# Mutating a minibinder against an HTH merR-type domain

The target is an HTH merR-type domain-containing protein from a Deltaproteobacteria bacterium.

Target sequence: MSLKRELIHVSDLLNRASISRRTLGIYRKFGIVEPVMRERGRPLFAVEAVETIERITRLRNDLGVNIAGAQVILEMRRKIEDLQGSLKEVVEFVHENLGEELERCRNCEPKPPVPKPLYRPPQKG

Starting binder sequence: DDDDYSPAELLAMLIEAGDAYINAGGNDKEAKDALAEALGDFTGDDPELSDKLYDSFEERMAKEETVASKKEAFIDAIDDFLKANPSLQ

All structures and effects described here come from computational prediction, not measurement, and real binding may differ.

## Trial 1: E37L and D51E

The E37L/D51E variant was predicted to lose affinity relative to the starting design, which was the first baseline. On binder helix 2, E37 had formed salt bridges with target R28 and R38 and packed against P43. On helix 3, D51 had paired with target R40 and R42. The variant could not be placed confidently on the target. Leucine cannot form a salt bridge, a plausible cost, though the longer acid at 51 may also have mattered.

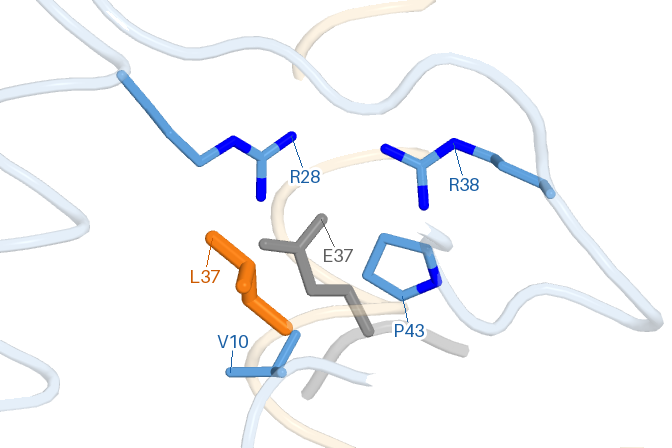
E37L with target V10, R28, R38 and P43, showing the old side chain in gray, the new one in orange and target residues in blue. Each close-up shows one of several predicted models, with close polar atoms joined by dashes; some don't hold up in repeat predictions, and the text doesn't count them.

## Trial 2: A36K and D45N

The A36K/D45N variant was compared with the baseline, and its predicted binding was judged worse. A36, on helix 2, had rested against target G41, while the loop residue D45 had hydrogen bonded to the backbone of target V10 and S11 and to the S11 side chain. No reliable pose emerged. Both mutations made the binder less negative, which probably suited this arginine-rich site poorly.

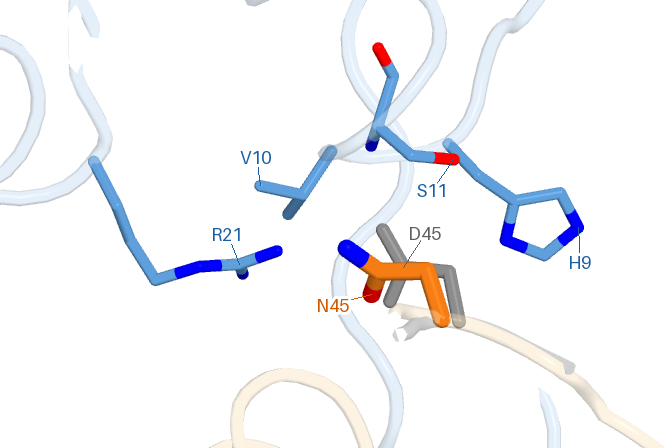
D45N, laid onto the earlier design's pose, with target H9, V10, S11 and R21.

## Trial 3: E37D and D51Y

E37D with D51Y, set against the baseline, gave a large predicted advantage to the variant. The shorter D37 kept the salt bridges to target R28 and R38 but no longer packed on P43. Y51 traded salt bridges for packing against target R40 and R42, and an aromatic ring is well suited to lying along arginine side chains. Elsewhere, binder D4 gained a hydrogen bond to the backbone of target R22, and binder P47 came to rest on R42. The credit could not be divided between the mutations, and both entered the baseline.

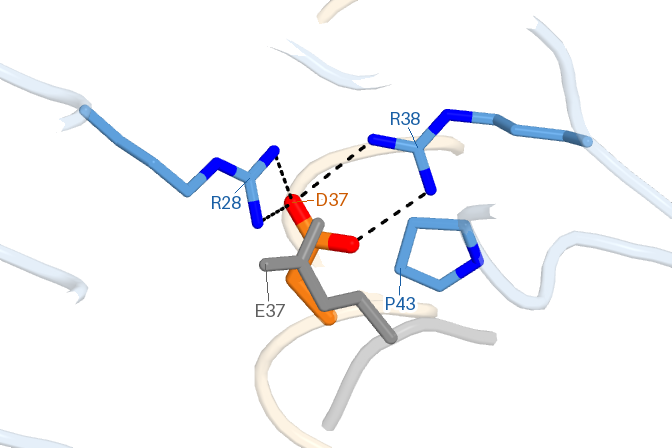
E37D with target R28, R38 and P43.

## Trial 4: D4A and D33E

Computationally, the binder carrying D4A and D33E bound far less favorably than the baseline. D4, in the N-terminal loop, had packed on target S20 and hydrogen bonded to the backbone of R21 and R22. D33, on helix 2, had formed a salt bridge with target R38. The variant's position on the target was uncertain. Alanine has no side-chain acceptor for backbone NH groups, and glutamate moves the charge outward, so either could have been responsible.

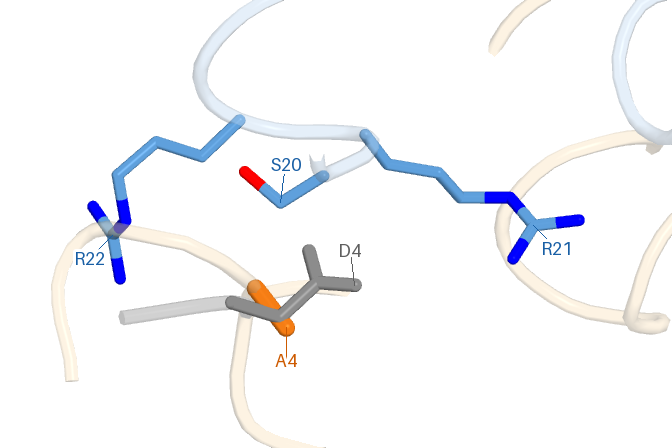
D4A, laid onto the earlier design's pose, with target S20, R21 and R22.

## Trial 5: D37E and D45W

The D37E and D45W mutations seemed to hurt predicted binding badly. D37 had paired with target R28 and R38, and D45 had hydrogen bonded to target S11 and formed a salt bridge with R42. No dependable complex was obtained. Glutamate at 37 had reached both arginines in the starting design, which casts suspicion on the bulky, uncharged tryptophan, although the reversion may have contributed.

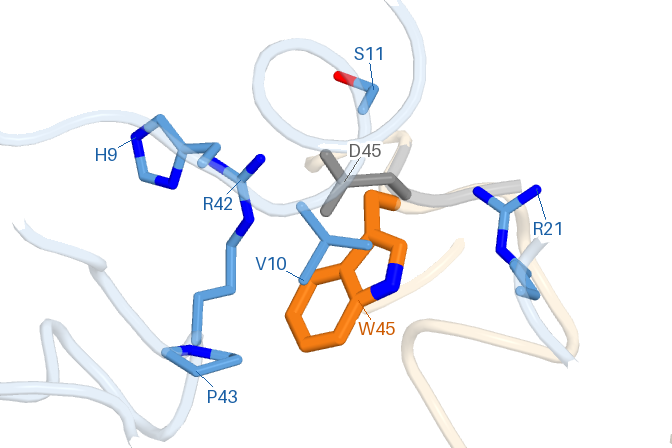
D45W, laid onto the earlier design's pose, with target H9, V10, S11, R21, R42 and P43.

## Trial 6: A36Y and E72Q

The A36Y/E72Q variant was predicted to gain affinity. Y36 packed against target G41, as alanine had. Glycine leaves its backbone exposed, and a ring might cover it more fully. Position 72, on helix 4, had no steady contact with the target before or after. The contacts therefore did not settle the source of the gain, and both mutations were carried forward.

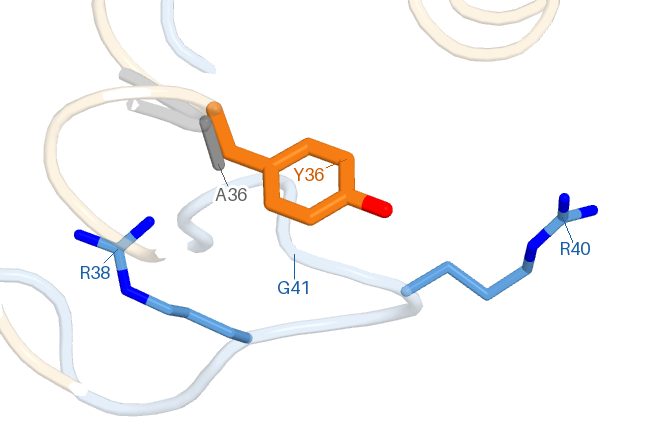
A36Y with target R38, R40 and G41.

## Trial 7: E16D and P47E

When the E16D/P47E variant was assessed against the baseline, its modelled binding was about equivalent. Position 16, on helix 1, made no lasting target contact in either form. On helix 3, E47 kept proline's packing against target R42 and added a salt bridge to it. That arginine already had binder D45 as a partner, so another acid may have offered little. Neither mutation was kept.

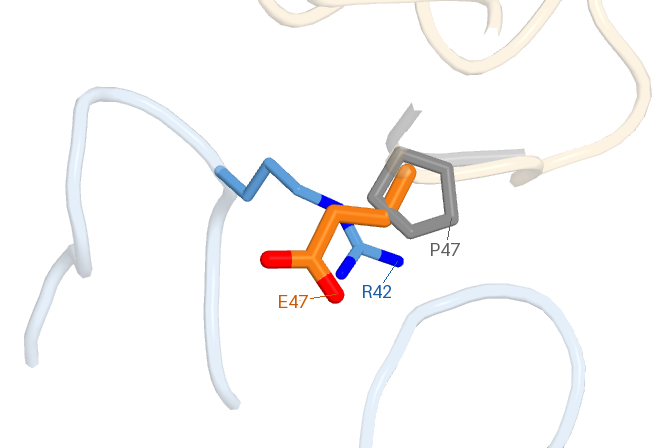
P47E with target R42.

## Trial 8: D4A and D45E

For D4A with D45E, the predicted advantage lay heavily with the baseline. A4 only grazed target R22, having lost the packing on S20 and the hydrogen bonds to R21 and R22. E45 packed against target V10, S11 and R21 and formed a salt bridge with R21, but gave up the hydrogen bonds to S11 and the links to R42. Keeping the charge at 45 thus did not keep its partners. Both positions lost hydrogen bonds, so neither could be blamed alone.

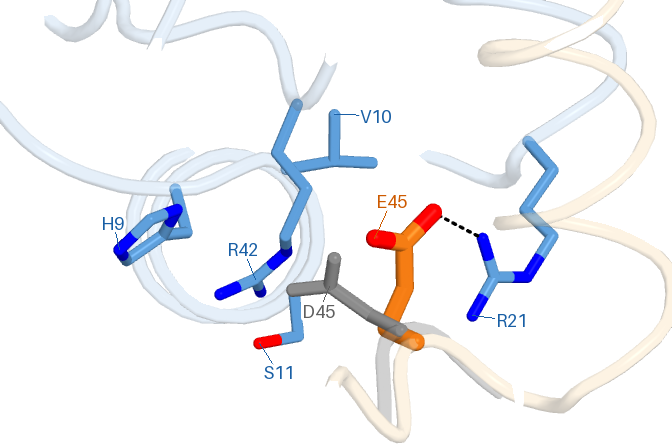
D45E with target H9, V10, S11, R21 and R42.

## Trial 9: D1T and D4Q

In the computation, the binder carrying D1T and D4Q bound much less well than the baseline. D1 had only brushed target S20 and T23, whereas D4 had been closely engaged with S20, R21 and R22. The variant had no well-defined binding position. D4Q was the likelier cause, since glutamine is longer and lacks the negative charge that complements backbone NH groups at the start of a helix.

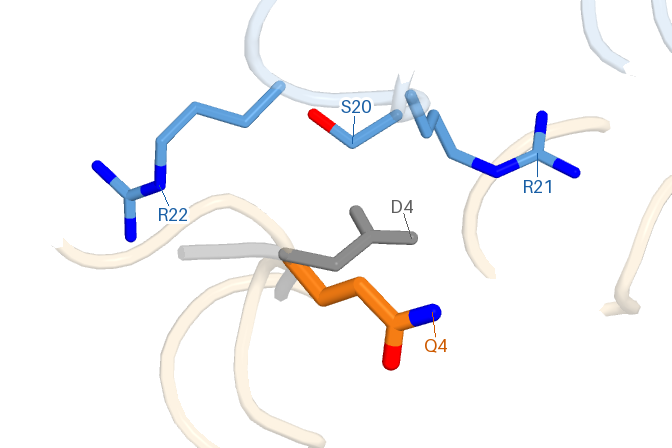
D4Q with target S20, R21 and R22.

## Trial 10: Y5F and D41Q

The Y5F and D41Q mutations appeared to do serious harm to predicted binding. Y5, in the N-terminal loop, had packed against target R21 and R22, and D41, on helix 2, had packed on R21 and formed a salt bridge with it. The resulting pose was unreliable. Phenylalanine kept the ring without its hydroxyl and glutamine removed the charge, so both of these partners of R21 changed at once.

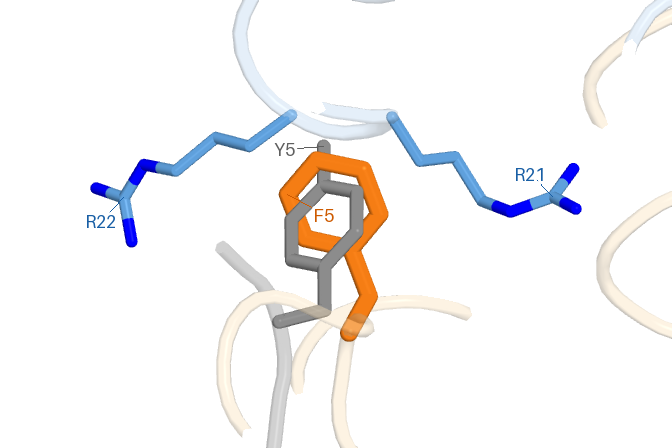
Y5F with target R21 and R22.

## Trial 11: D33E and D41T

The D33E/D41T variant was expected to lose a great deal of affinity. D33 and D41 had formed salt bridges from helix 2 to target R38 and R21, respectively, and no convincing pose remained without them. Threonine is short and neutral, so like glutamine it could not supply a charge for R21. The added length at 33 was another possible cause.

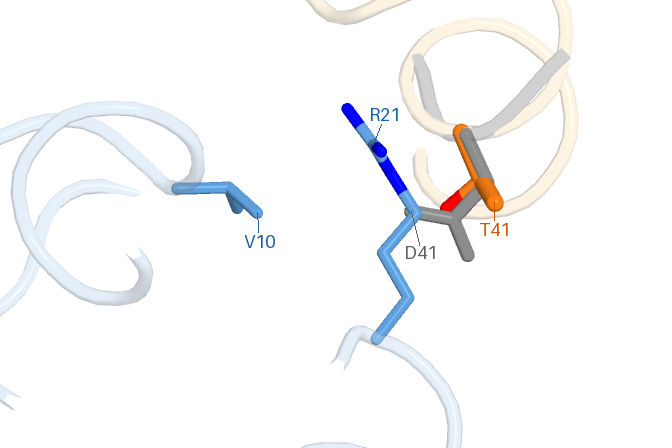
D41T, laid onto the earlier design's pose, with target V10 and R21.

## Trial 12: D45R and Y51D

The D45R/Y51D variant was weighed against the baseline, and its computed binding was far worse. D45 had linked target S11 and R42, and Y51 had lain against R40 and R42. The variant could not be docked with confidence. Arginine at 45 would put a positive charge beside target R42, probably repelling it. Because the tyrosine was removed at the same time, its own worth stayed unresolved.

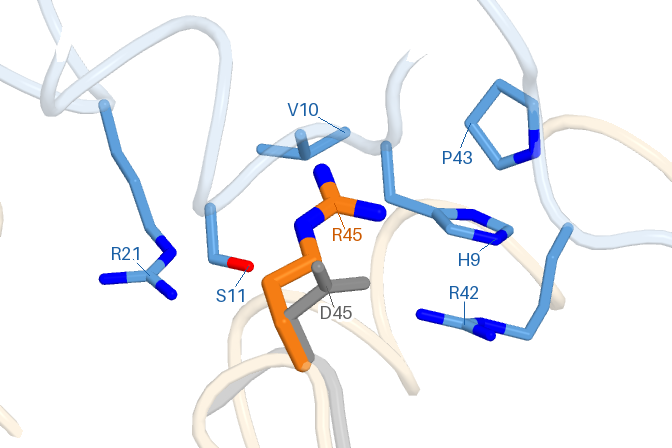
D45R, laid onto the earlier design's pose, with target H9, V10, S11, R21, R42 and P43.

## Trial 13: Y5F and D33Q

Y5F with D33Q, against the baseline, left the baseline far ahead in predicted binding. Y5 had packed on target R21 and R22, and D33 had paired with R38. The new complex was poorly defined. Glutamine cannot replace that salt bridge. As in trial 10, Y5F came with the loss of an acid, so the importance of the tyrosine hydroxyl remained unknown.

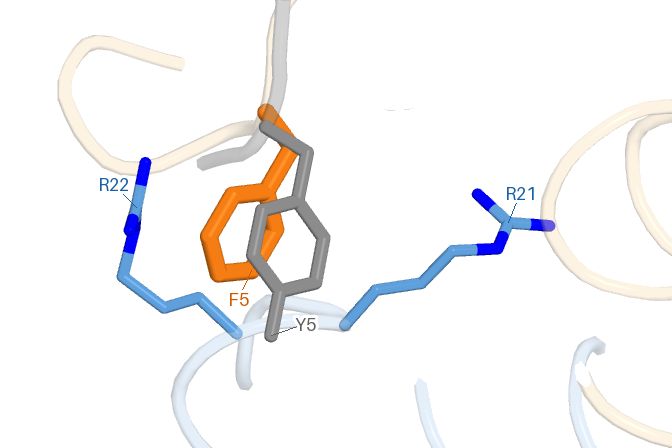
Y5F, laid onto the earlier design's pose, with target R21 and R22.

## Trial 14: D37S and D45E

As modelled, the binder carrying D37S and D45E compared very unfavorably with the baseline, and it had no trustworthy pose. Serine offered no charge to target R28 and R38, the partners of D37. Glutamate at 45 may again have been too long to hold target S11 and R42 as aspartate had.

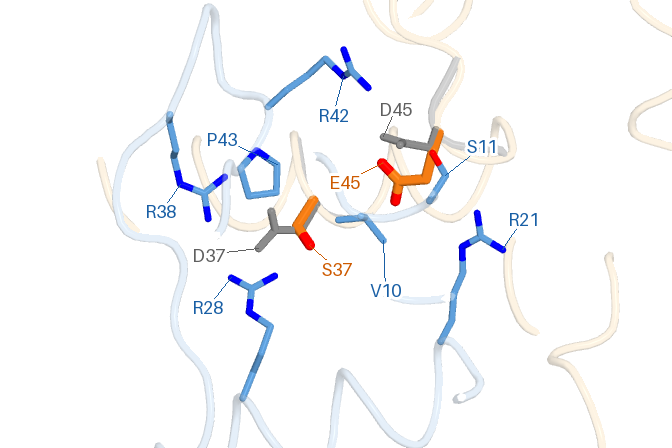
D45E and D37S, laid onto the earlier design's pose, with target V10, S11, R21, R28, R38, R42 and P43.

## Trial 15: Y5I and D33G

The Y5I and D33G mutations seemed to damage predicted binding severely. Isoleucine removed the flat ring that had rested on target R21 and R22, while glycine removed the side chain that had paired with R38 and may have loosened binder helix 2. The variant's placement was doubtful, and either loss could account for it.

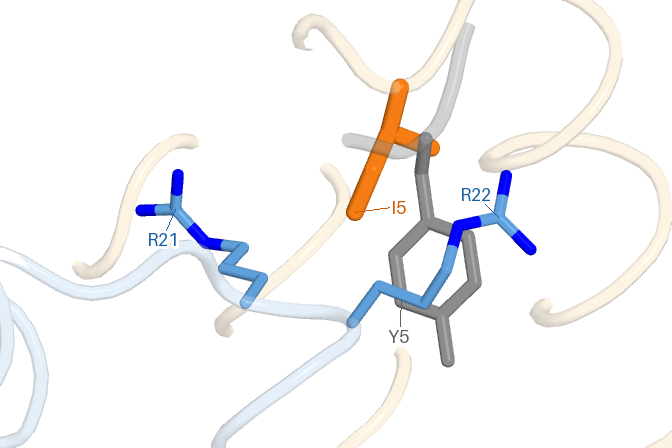
Y5I, laid onto the earlier design's pose, with target R21 and R22.

## Trial 16: D4K and Y36D

The D4K/Y36D variant was predicted to lose affinity sharply, and no confident complex was found. Lysine put a positive charge where D4 had accepted hydrogen bonds from the backbone of target R21 and R22, a likely mismatch. Aspartate at 36 also took away the ring that had packed on target G41.

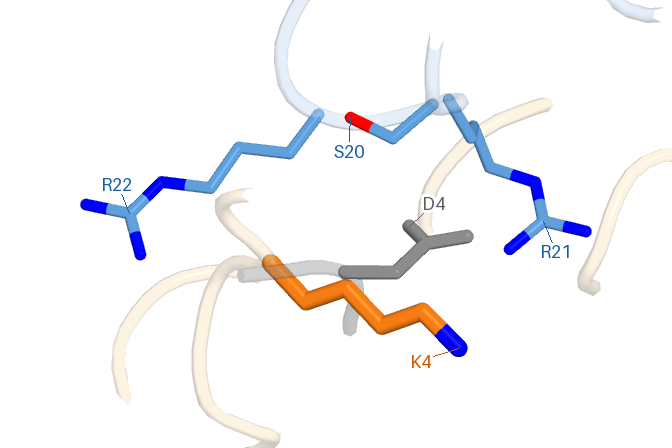
D4K with target S20, R21 and R22.

## Trial 17: E9D and G44A

The E9D/G44A variant was compared with the baseline, and its predicted binding was judged much the same. On helix 1, D9 kept the salt bridge that E9 had made with target R22, suggesting that the flexible arginine could accommodate either length. The loop residue A44, like glycine, made only glancing contact with target R21. The backbone of binder D4 lost its hydrogen bond to R22, with no evident net cost. The baseline was unchanged.

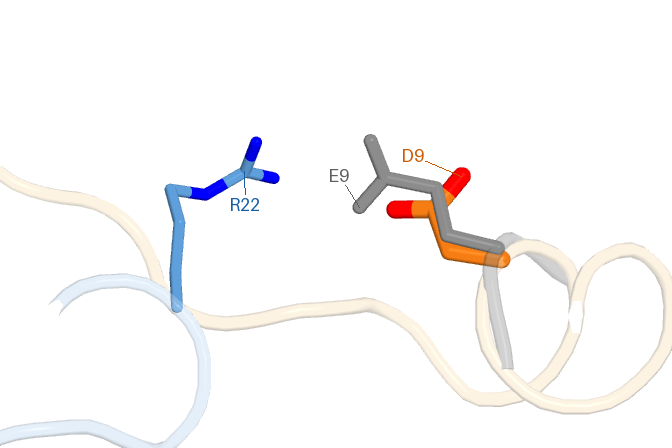
E9D with target R22.

## Trial 18: D3N and D4Q

For D3N with D4Q, the prediction strongly favored the baseline, and the variant's pose was uncertain. D3 had hydrogen bonded to target R22 through its own backbone, which asparagine could in principle still do. D4 had used its side chain to bind the backbone of target R21 and R22, making it the stronger suspect, though the loop also lost charge at both positions.

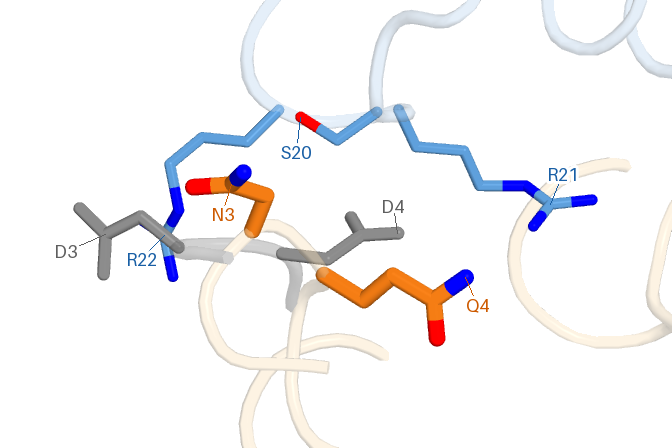
D3N and D4Q, laid onto the earlier design's pose, with target S20, R21 and R22.

## Trial 19: N23E and G40F

Computationally, the binder carrying N23E and G40F bound more favorably than the baseline. On helix 2, G40 had scarcely reached target R21, whereas F40 packed against target R42. Binder Y51 stopped packing on R42 and gained a hydrogen bond to the backbone of R40, while binder D4 lost its bond to the backbone of R22. Position 23, on helix 1, had no steady target contact either way. The new ring is a plausible source of the gain, but the extra negative charge may also have helped. Both mutations were kept.

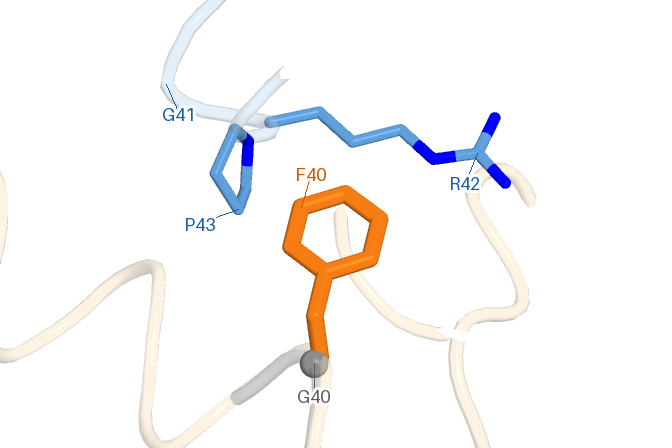
G40F with target G41, R42 and P43.

## The resulting design

The best design came from trial 19 and carried N23E, A36Y, E37D, G40F, D51Y and E72Q. It was predicted to bind far better than the starting design, with a confidently modelled interface.

Final binder sequence: DDDDYSPAELLAMLIEAGDAYIEAGGNDKEAKDALYDALFDFTGDDPELSYKLYDSFEERMAKEETVASKKQAFIDAIDDFLKANPSLQ

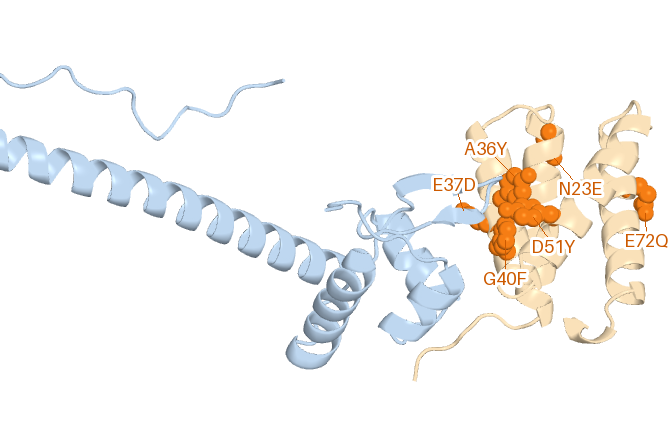
The final complex, with the target in pale blue, the binder in pale orange and side chains that differ from the start as orange spheres.

## What this target wants from a binder

The predictions favored short acids at the polar contacts of this arginine-rich surface. Binder D4 engaged target S20, R21 and R22, supported by D2 hydrogen bonding to S20 and T23 and by the backbone of D3. D45 linked target S11 and R42, D33 paired with R38, and D37 paired with R28 and R38. D41 packed on target R21, though its salt bridge was absent from the final model. At binder position 9, either acid served target R22.

The predictions also favored aromatic rings alongside those acids: binder Y5 on target R21 and R22, Y36 on R40 and G41, F40 on R42, and Y51 on R40, with hydrogen bonds to the backbone of E39 and R40. Each predicted improvement included a new ring, whereas an extra salt bridge from binder position 47 brought no net gain.

The predictions disfavored neutralizing the interface acids, adding positive charge near the target's arginines, and lengthening D33 or D45 even to glutamate. Every variant that replaced binder D4, Y5, D33, D41 or D45 fared worse. Since all mutations were tested in pairs, these preferences rest on recurring patterns and not on isolated effects.